# Point mutations in a minibinder against a Mucilaginibacter PepSY-like protein

A tyrosine stands out from a lysine-rich helix of the target, meeting aromatic side chains from two helices of a 92-residue minibinder. The target is a beta-lactamase-inhibitor-like, PepSY-like protein from Mucilaginibacter, or possibly one domain of it. All structures and binding effects here are computed, and confirming them would take experiments.

Target sequence: MKILLMLALLCGLPYCLKAQDPTLGKTKEQIRALIKPNSGIKLSAGESSDTLSMDGGLQTVMYYKNNICYTSKSVMPLKYIDYVTKKMTADSYKKVSDSVWLTSSGKIKVEITVDKNRQQFFVKTSLAGAGNPD

Starting binder: DDDGRLVLRLRLEPLGFAVYDYARRRRGDDGDDDDDVYRAAERLVDSLTYAIDSGDPAAADDIISEVDDPALRHRLRTIVEQILAVRREAAQ

Modelled complex:
Amino acid sequence: MKILLMLALLCGLPYCLKAQDPTLGKTKEQIRALIKPNSGIKLSAGESSDTLSMDGGLQTVMYYKNNICYTSKSVMPLKYIDYVTKKMTADSYKKVSDSVWLTSSGKIKVEITVDKNRQQFFVKTSLAGAGNPD
Amino acid sequence: DDDGRLVLRLRLEPLGFAVYDYARRRRGDDGDDDDDVYRAAERLVDSLTYAIDSGDPAAADDIISEVDDPALRHRLRTIVEQILAVRREAAQ
Repeated sequence: MKILLMLALLCGLPYCLKAQDPTLGKTKEQIRALIKPNSGIKLSAGESSDTLSMDGGLQTVMYYKNNICYTSKSVMPLKYIDYVTKKMTADSYKKVSDSVWLTSSGKIKVEITVDKNRQQFFVKTSLAGAGNPD
Repeated sequence: DDDGRLVLRLRLEPLGFAVYDYARRRRGDDGDDDDDVYRAAERLVDSLTYAIDSGDPAAADDIISEVDDPALRHRLRTIVEQILAVRREAAQ
């Protein structure tokens, strides 16, 4: 524990695991161009959605309207729900209901739903006020 | 910059979950609550992420060497090497 704390102080800023979704607002073409064949990410293209699959049973589905990603939905093993929700709290997301969070700016809405039968949970991220009611 | 972060984030999710599992197994009975487990895991992940983003594999290896689970060390090295390879290809 002490050694990990010392290393964290030496290494500086957290970058990539803040609760941000870098897909919202991007075009289908922009997202697909980022997924290279040997990246460990498998792209399955659809008419109005794309599915990214990674090892460990992780999937992310991007949904498009007018070629723009307006929501994404990640599928995760249920055992990680506490880690994910603690990270959202640490990133100053405000819980507005049992299953819904907003960023502090109110620009991004995150909805968490659980499938106990499959032992999975879903993290659905969307732009608040992007033409969809909350 | 933002485009590179999409690929990095998608590859880091398995890393973050693996580190969280490790931190949870190491949870002590005394004084360690869910926030302490989360923070221990996030510190390790953030350190690895910074080393990866800086293109510093030696720093990443130093961080991984402090993990006292050989199977987890191997998995972390494999994931870090995969991420660095993707970043090198993106730079070409």

That tyrosine is target Tyr83. Binder helix 1 runs from target Pro22 and Leu34, past Met54 and Leu58, to Tyr80 and Tyr83, while helix 2 faces target Lys86 and Lys87. Each mutant is made from the running best, initially the starting binder, and compared with it. Only mutations predicted to improve binding are carried forward.

## 1. Valine 45 to isoleucine

For the valine 45 to isoleucine mutant, predicted binding persists about unchanged. Either side chain, on helix 2, only grazes target Tyr83, so the extra carbon seems to add little. The binder shifts, and its Val86 leaves target Ser39.

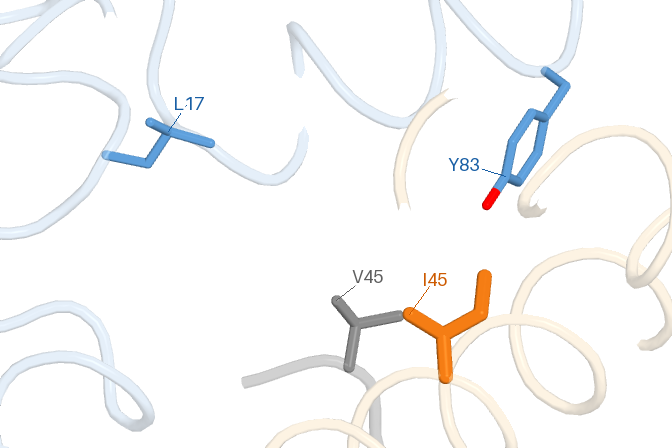
Valine 45 to isoleucine, with the old side chain gray, the new one orange, and target Leu17 and Tyr83 blue. Only one of the repeated predictions is pictured each time, with dashes for its possible hydrogen bonds; the text follows the consensus of the predictions, so the two can differ.

## 2. Phenylalanine 17 to valine

The helix 1 mutation phenylalanine 17 to valine is predicted to weaken binding greatly. Binder Phe17 nestles among target Leu58, Met76, Tyr80, Tyr83 and Val84, whereas the mutant cannot be placed reliably on the target. Valine is probably too short to span this hydrophobic patch, and it is also less suited to a helix.

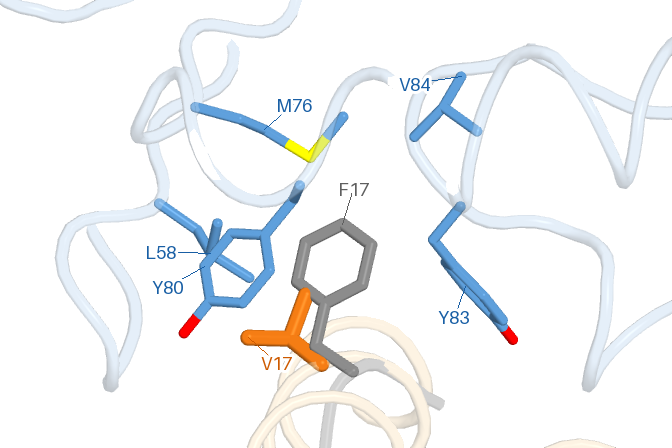
Phenylalanine 17 to valine, with target Leu58, Met76, Tyr80, Tyr83 and Val84.

## 3. Leucine 8 to glutamine

The leucine 8 to glutamine mutant's affinity is estimated to be close to that of the running best. This helix 1 leucine has no lasting contact with the target, and glutamine merely brushes target Tyr15.

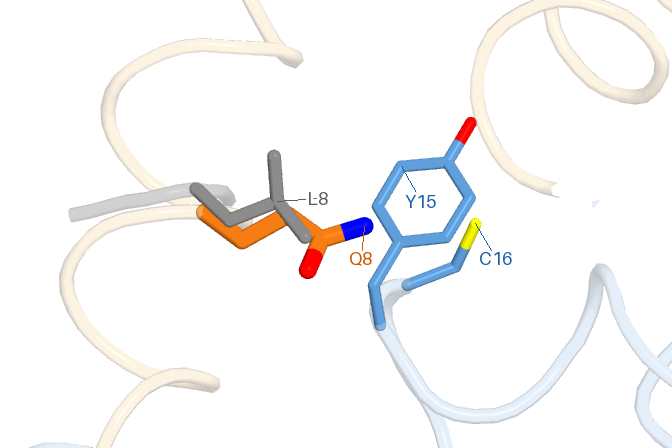
Leucine 8 to glutamine, with target Tyr15 and Cys16.

## 4. Aspartate 21 to phenylalanine

For the aspartate 21 to phenylalanine mutant, modelled binding deteriorates sharply. Asp21, on binder helix 1, forms a salt bridge with target Lys79 and both hydrogen-bonds to and rests against target Tyr80. The mutant has no dependable bound arrangement, plausibly because the bulky ring can make neither polar interaction.

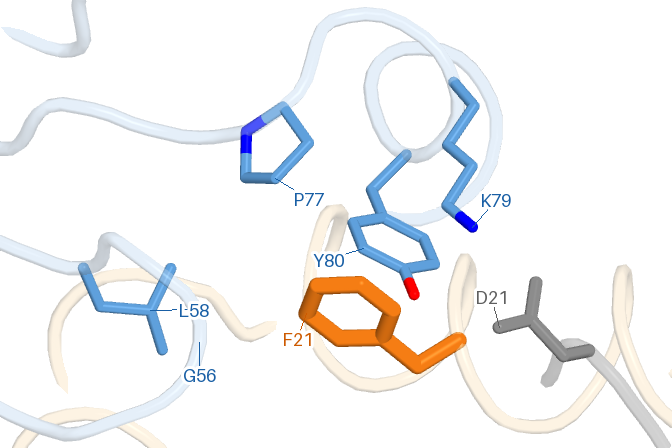
Aspartate 21 to phenylalanine, overlaid on the earlier design's pose, with target Pro77, Lys79 and Tyr80.

## 5. Proline 14 to arginine

The helix 1 mutation proline 14 to arginine is predicted to strengthen binding. Arginine keeps proline's contact with target Leu58 and adds packing and a salt bridge with target Asp55. The binder also moves, bringing its Leu6 onto target Leu52 and its Val86 off target Ser39, so the gain need not come from charge. This mutant becomes the running best.

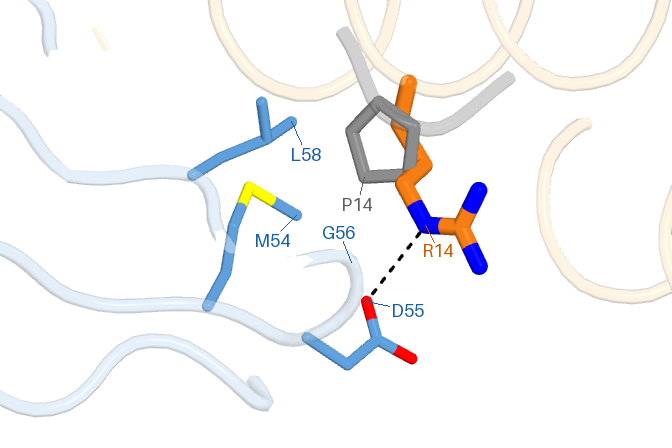
Proline 14 to arginine, with target Met54, Asp55, Gly56 and Leu58.

## 6. Arginine 14 to glutamate

The arginine 14 to glutamate mutant's affinity is estimated to be higher than that of the running best. Glutamate lies against target Met54, giving up the Asp55 salt bridge and the Leu58 contact. These contacts do not readily explain the gain, but the salt bridge appears dispensable. Glu14 is carried forward.

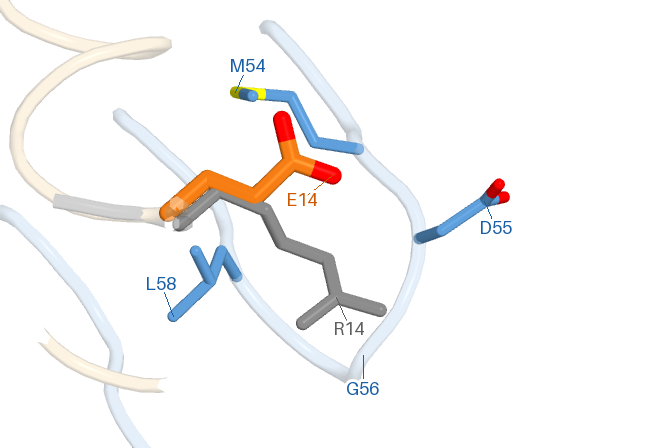
Arginine 14 to glutamate, with target Met54, Asp55, Gly56 and Leu58.

## 7. Serine 54 to arginine

For the serine 54 to arginine mutant, binding is expected to stay much the same. Neither residue engages the target consistently from this spot on helix 2.

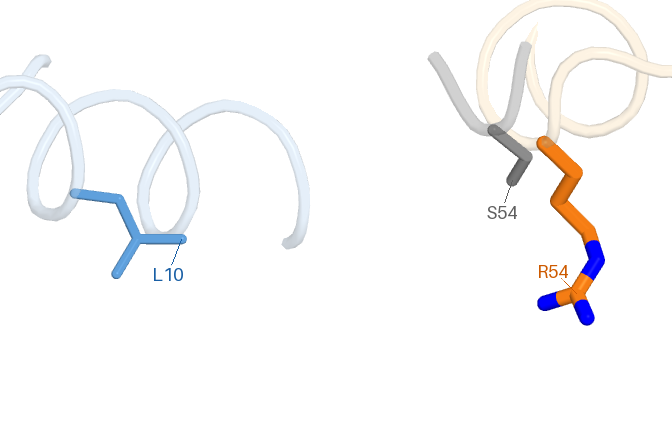
Serine 54 to arginine, with target Leu10.

## 8. Phenylalanine 17 to tyrosine

The helix 1 mutation phenylalanine 17 to tyrosine weakens computed binding. The ring keeps the same target partners, which suggests that its new hydroxyl is costly to bury among them. Binder Glu14 also gains contact with target Leu58 and approaches the like-charged Asp55, so the effect may not be purely local.

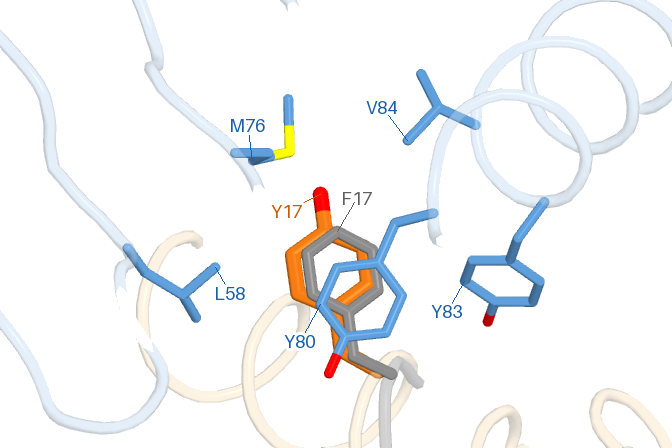
Phenylalanine 17 to tyrosine, with target Leu58, Met76, Tyr80, Tyr83 and Val84.

## 9. Tyrosine 38 to tryptophan

The tyrosine 38 to tryptophan mutant's affinity is estimated to be lower than that of the running best. Both rings reach from helix 2 to target Tyr83, Lys86 and Lys87, and the backbone of binder Asp34 gains a hydrogen bond to that same Lys86. The contacts leave the loss unexplained, though the larger ring may fit less comfortably.

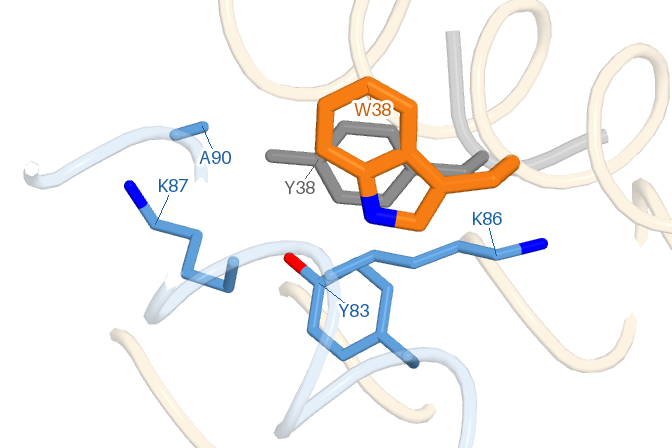
Tyrosine 38 to tryptophan, with target Tyr83, Lys86, Lys87 and Ala90.

## 10. Threonine 49 to isoleucine

For the threonine 49 to isoleucine mutant, predicted binding holds roughly level. This helix 2 position lacks a stable target partner before and after, so the added hydrophobic surface apparently goes unused.

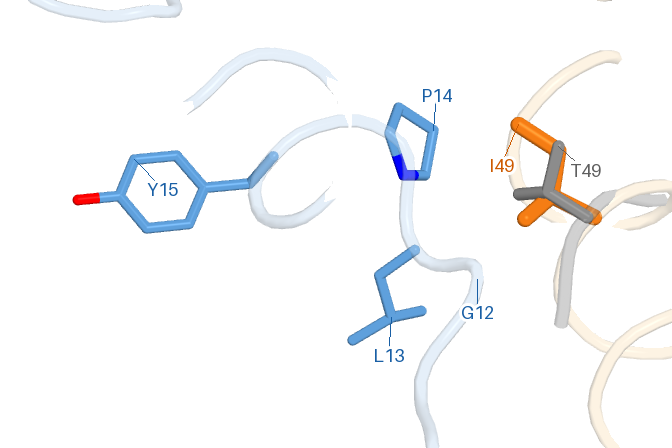
Threonine 49 to isoleucine, with target Leu13, Pro14 and Tyr15.

## 11. Leucine 12 to alanine

The helix 1 mutation leucine 12 to alanine leaves modelled binding essentially as is. Although it belongs to the main interface helix, the leucine has no persistent target contact to lose, and alanine makes none.

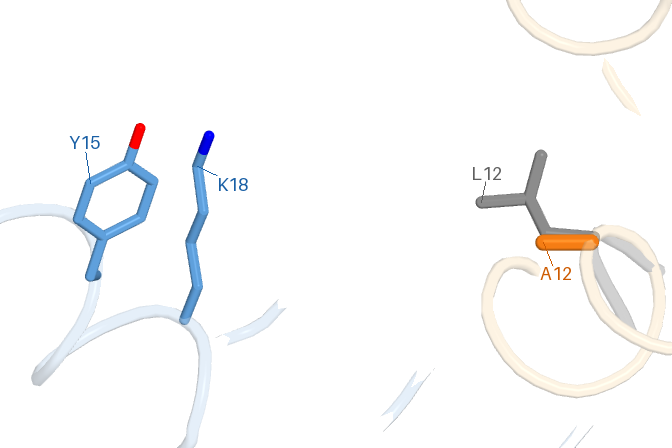
Leucine 12 to alanine, with target Tyr15 and Lys18.

## 12. Arginine 24 to aspartate

The arginine 24 to aspartate mutant's affinity is estimated to be far lower than that of the running best. Arg24, late in binder helix 1, only skims target Lys79, yet the mutant yields no convincing complex. So slight a contact hardly accounts for this. Aspartate may destabilize the helix or repel binder Asp21, one turn away.

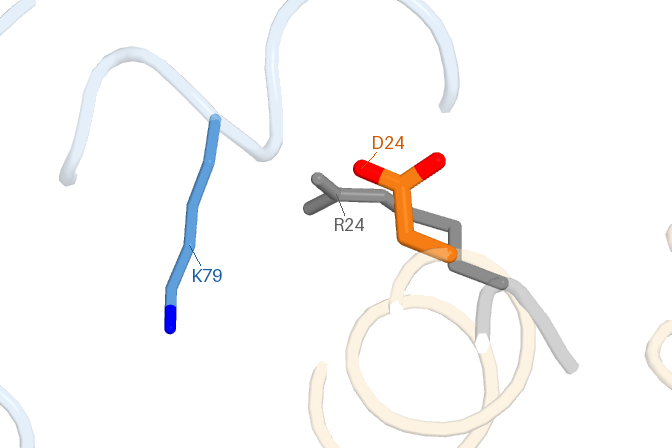
Arginine 24 to aspartate, overlaid on the earlier design's pose, with target Lys79.

## 13. Glutamate 13 to tyrosine

For the glutamate 13 to tyrosine mutant, computed binding remains about the same. On helix 1, tyrosine presses against target Met76, which glutamate scarcely reaches. Binder Asp3 gains packing with target Leu34, but binder Phe17 loses target Leu58, so the changes may cancel.

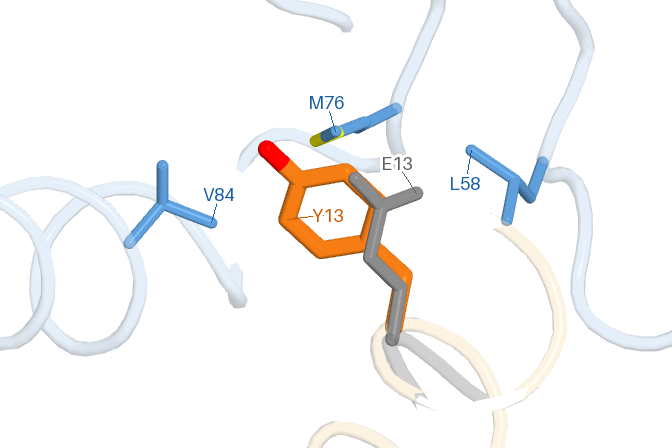
Glutamate 13 to tyrosine, with target Leu58, Met76 and Val84.

## 14. Arginine 24 to isoleucine

The helix 1 mutation arginine 24 to isoleucine is predicted to leave binding much as it is. The faint contact with target Lys79 disappears at no evident cost. The earlier drop therefore probably reflects the arrival of aspartate more than the removal of arginine.

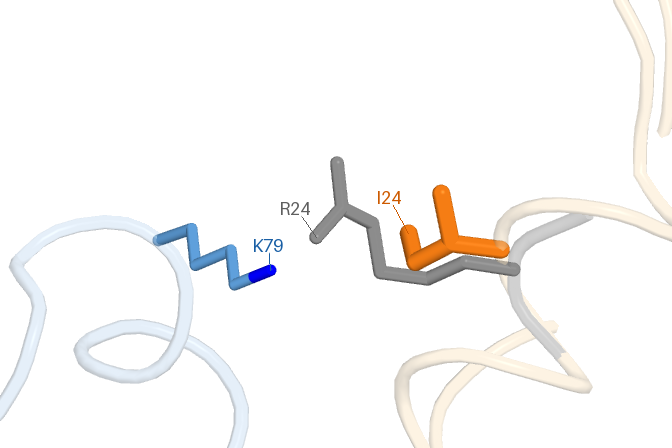
Arginine 24 to isoleucine, with target Lys79.

## 15. Glutamate 89 to glycine

The glutamate 89 to glycine mutant's affinity is estimated to be near that of the running best. Glutamate, toward the end of helix 4, leans on target Lys36. Glycine drops this contact, which seems to contribute little.

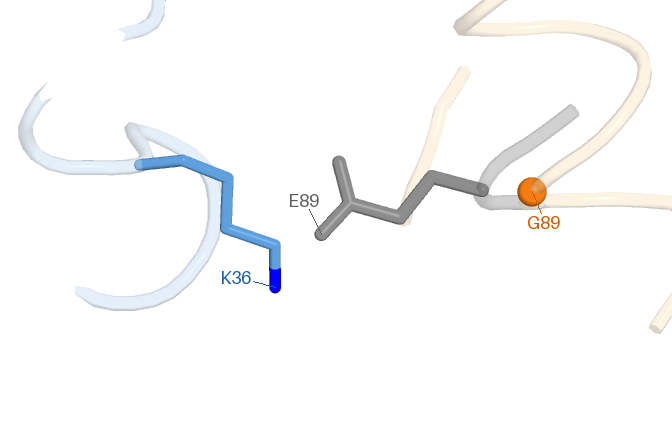
Glutamate 89 to glycine, with target Lys36.

## 16. Glutamate 13 to proline

For the glutamate 13 to proline mutant, predicted binding improves. Where glutamate only grazes target Met76, proline sits against both Met76 and Leu58. The binder resettles: its Leu10 gains target Ile41 and Leu52 and its Asp3 gains Leu34, while its Leu6 leaves Thr23 and Leu52 and its Val7 leaves Ile41.

Tyrosine also reaches Met76 without a net benefit, so proline's compact fit or its effect on the helix backbone may be the difference. Pro13 joins Glu14 in the running best.

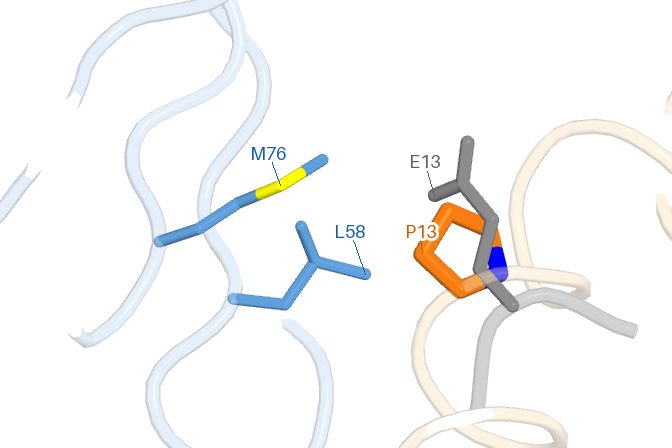
Glutamate 13 to proline, with target Leu58 and Met76.

## 17. Glutamate 14 to arginine

The helix 1 mutation glutamate 14 to arginine is predicted to weaken binding severely. Glutamate now lies against the like-charged target Asp55, and arginine turns this into a salt bridge. However, the binder shifts: its Arg11 loses target Gly40 and Ile41 and its Pro13 loses Leu58, although its Tyr38 gains Ala90. The lost packing plausibly outweighs the better charge match.

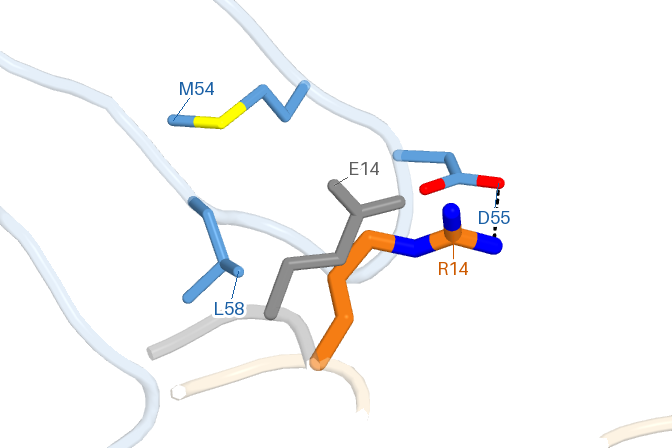
Glutamate 14 to arginine, with target Met54, Asp55 and Leu58.

## 18. Tyrosine 38 to phenylalanine

The tyrosine 38 to phenylalanine mutant's affinity is estimated to be similar to that of the running best. Phenylalanine retains target Tyr83, Lys86 and Lys87 and adds Ala90, so the hydroxyl appears unnecessary. Binder Glu42 gains a salt bridge with target Lys87 but also nears the negative target Asp91. Tyr38 stays.

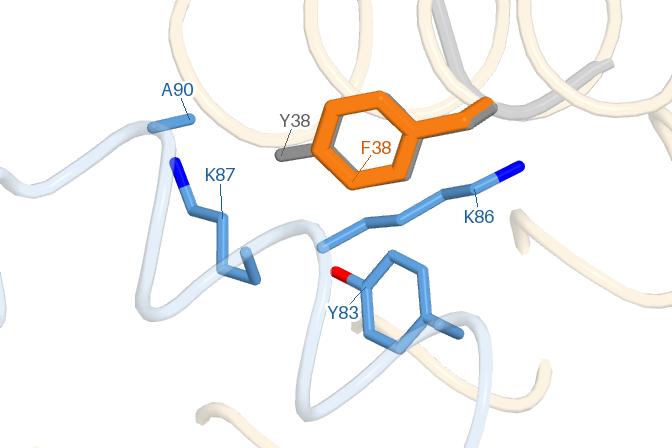
Tyrosine 38 to phenylalanine, with target Tyr83, Lys86, Lys87 and Ala90.

## The final design and what the target wants

The overall best is mutant 16, predicted to bind far better than the start, with a confidently modelled interface. Its net mutations, glutamate 13 to proline and proline 14 to glutamate, simply exchange two neighbours.

Final binder: DDDGRLVLRLRLPELGFAVYDYARRRRGDDGDDDDDVYRAAERLVDSLTYAIDSGDPAAADDIISEVDDPALRHRLRTIVEQILAVRREAAQ

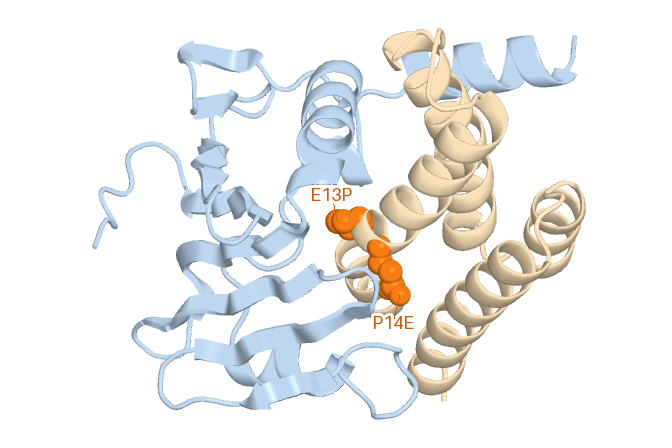
The final complex, with the target pale blue, the binder pale orange and the side chains that differ from the start as orange spheres.

The predictions favor phenylalanine at binder position 17, against target Met76, Tyr80, Tyr83 and Val84, and a small hydrogen-bonding aspartate at 21, facing target Tyr80. At 38 they favor a single aromatic ring, tyrosine or phenylalanine, along target Tyr83, Lys86 and Lys87. They prefer proline at 13, on target Leu58 and Met76, followed by glutamate at 14. Binder Leu6, Arg9, Leu10, Arg11 and Tyr20 extend the interface, and Asp35 and Asp46 pair with target Lys86 and Lys87, but these positions are untested.

Binder positions 8, 12, 45, 49, 54 and 89 tolerate the mutations tried, without benefit. The predictions argue against valine or tyrosine at 17, phenylalanine at 21, aspartate at 24 and tryptophan at 38. They also disfavor arginine at 14 beside Pro13, where an attractive salt bridge comes with a loss of nearby packing.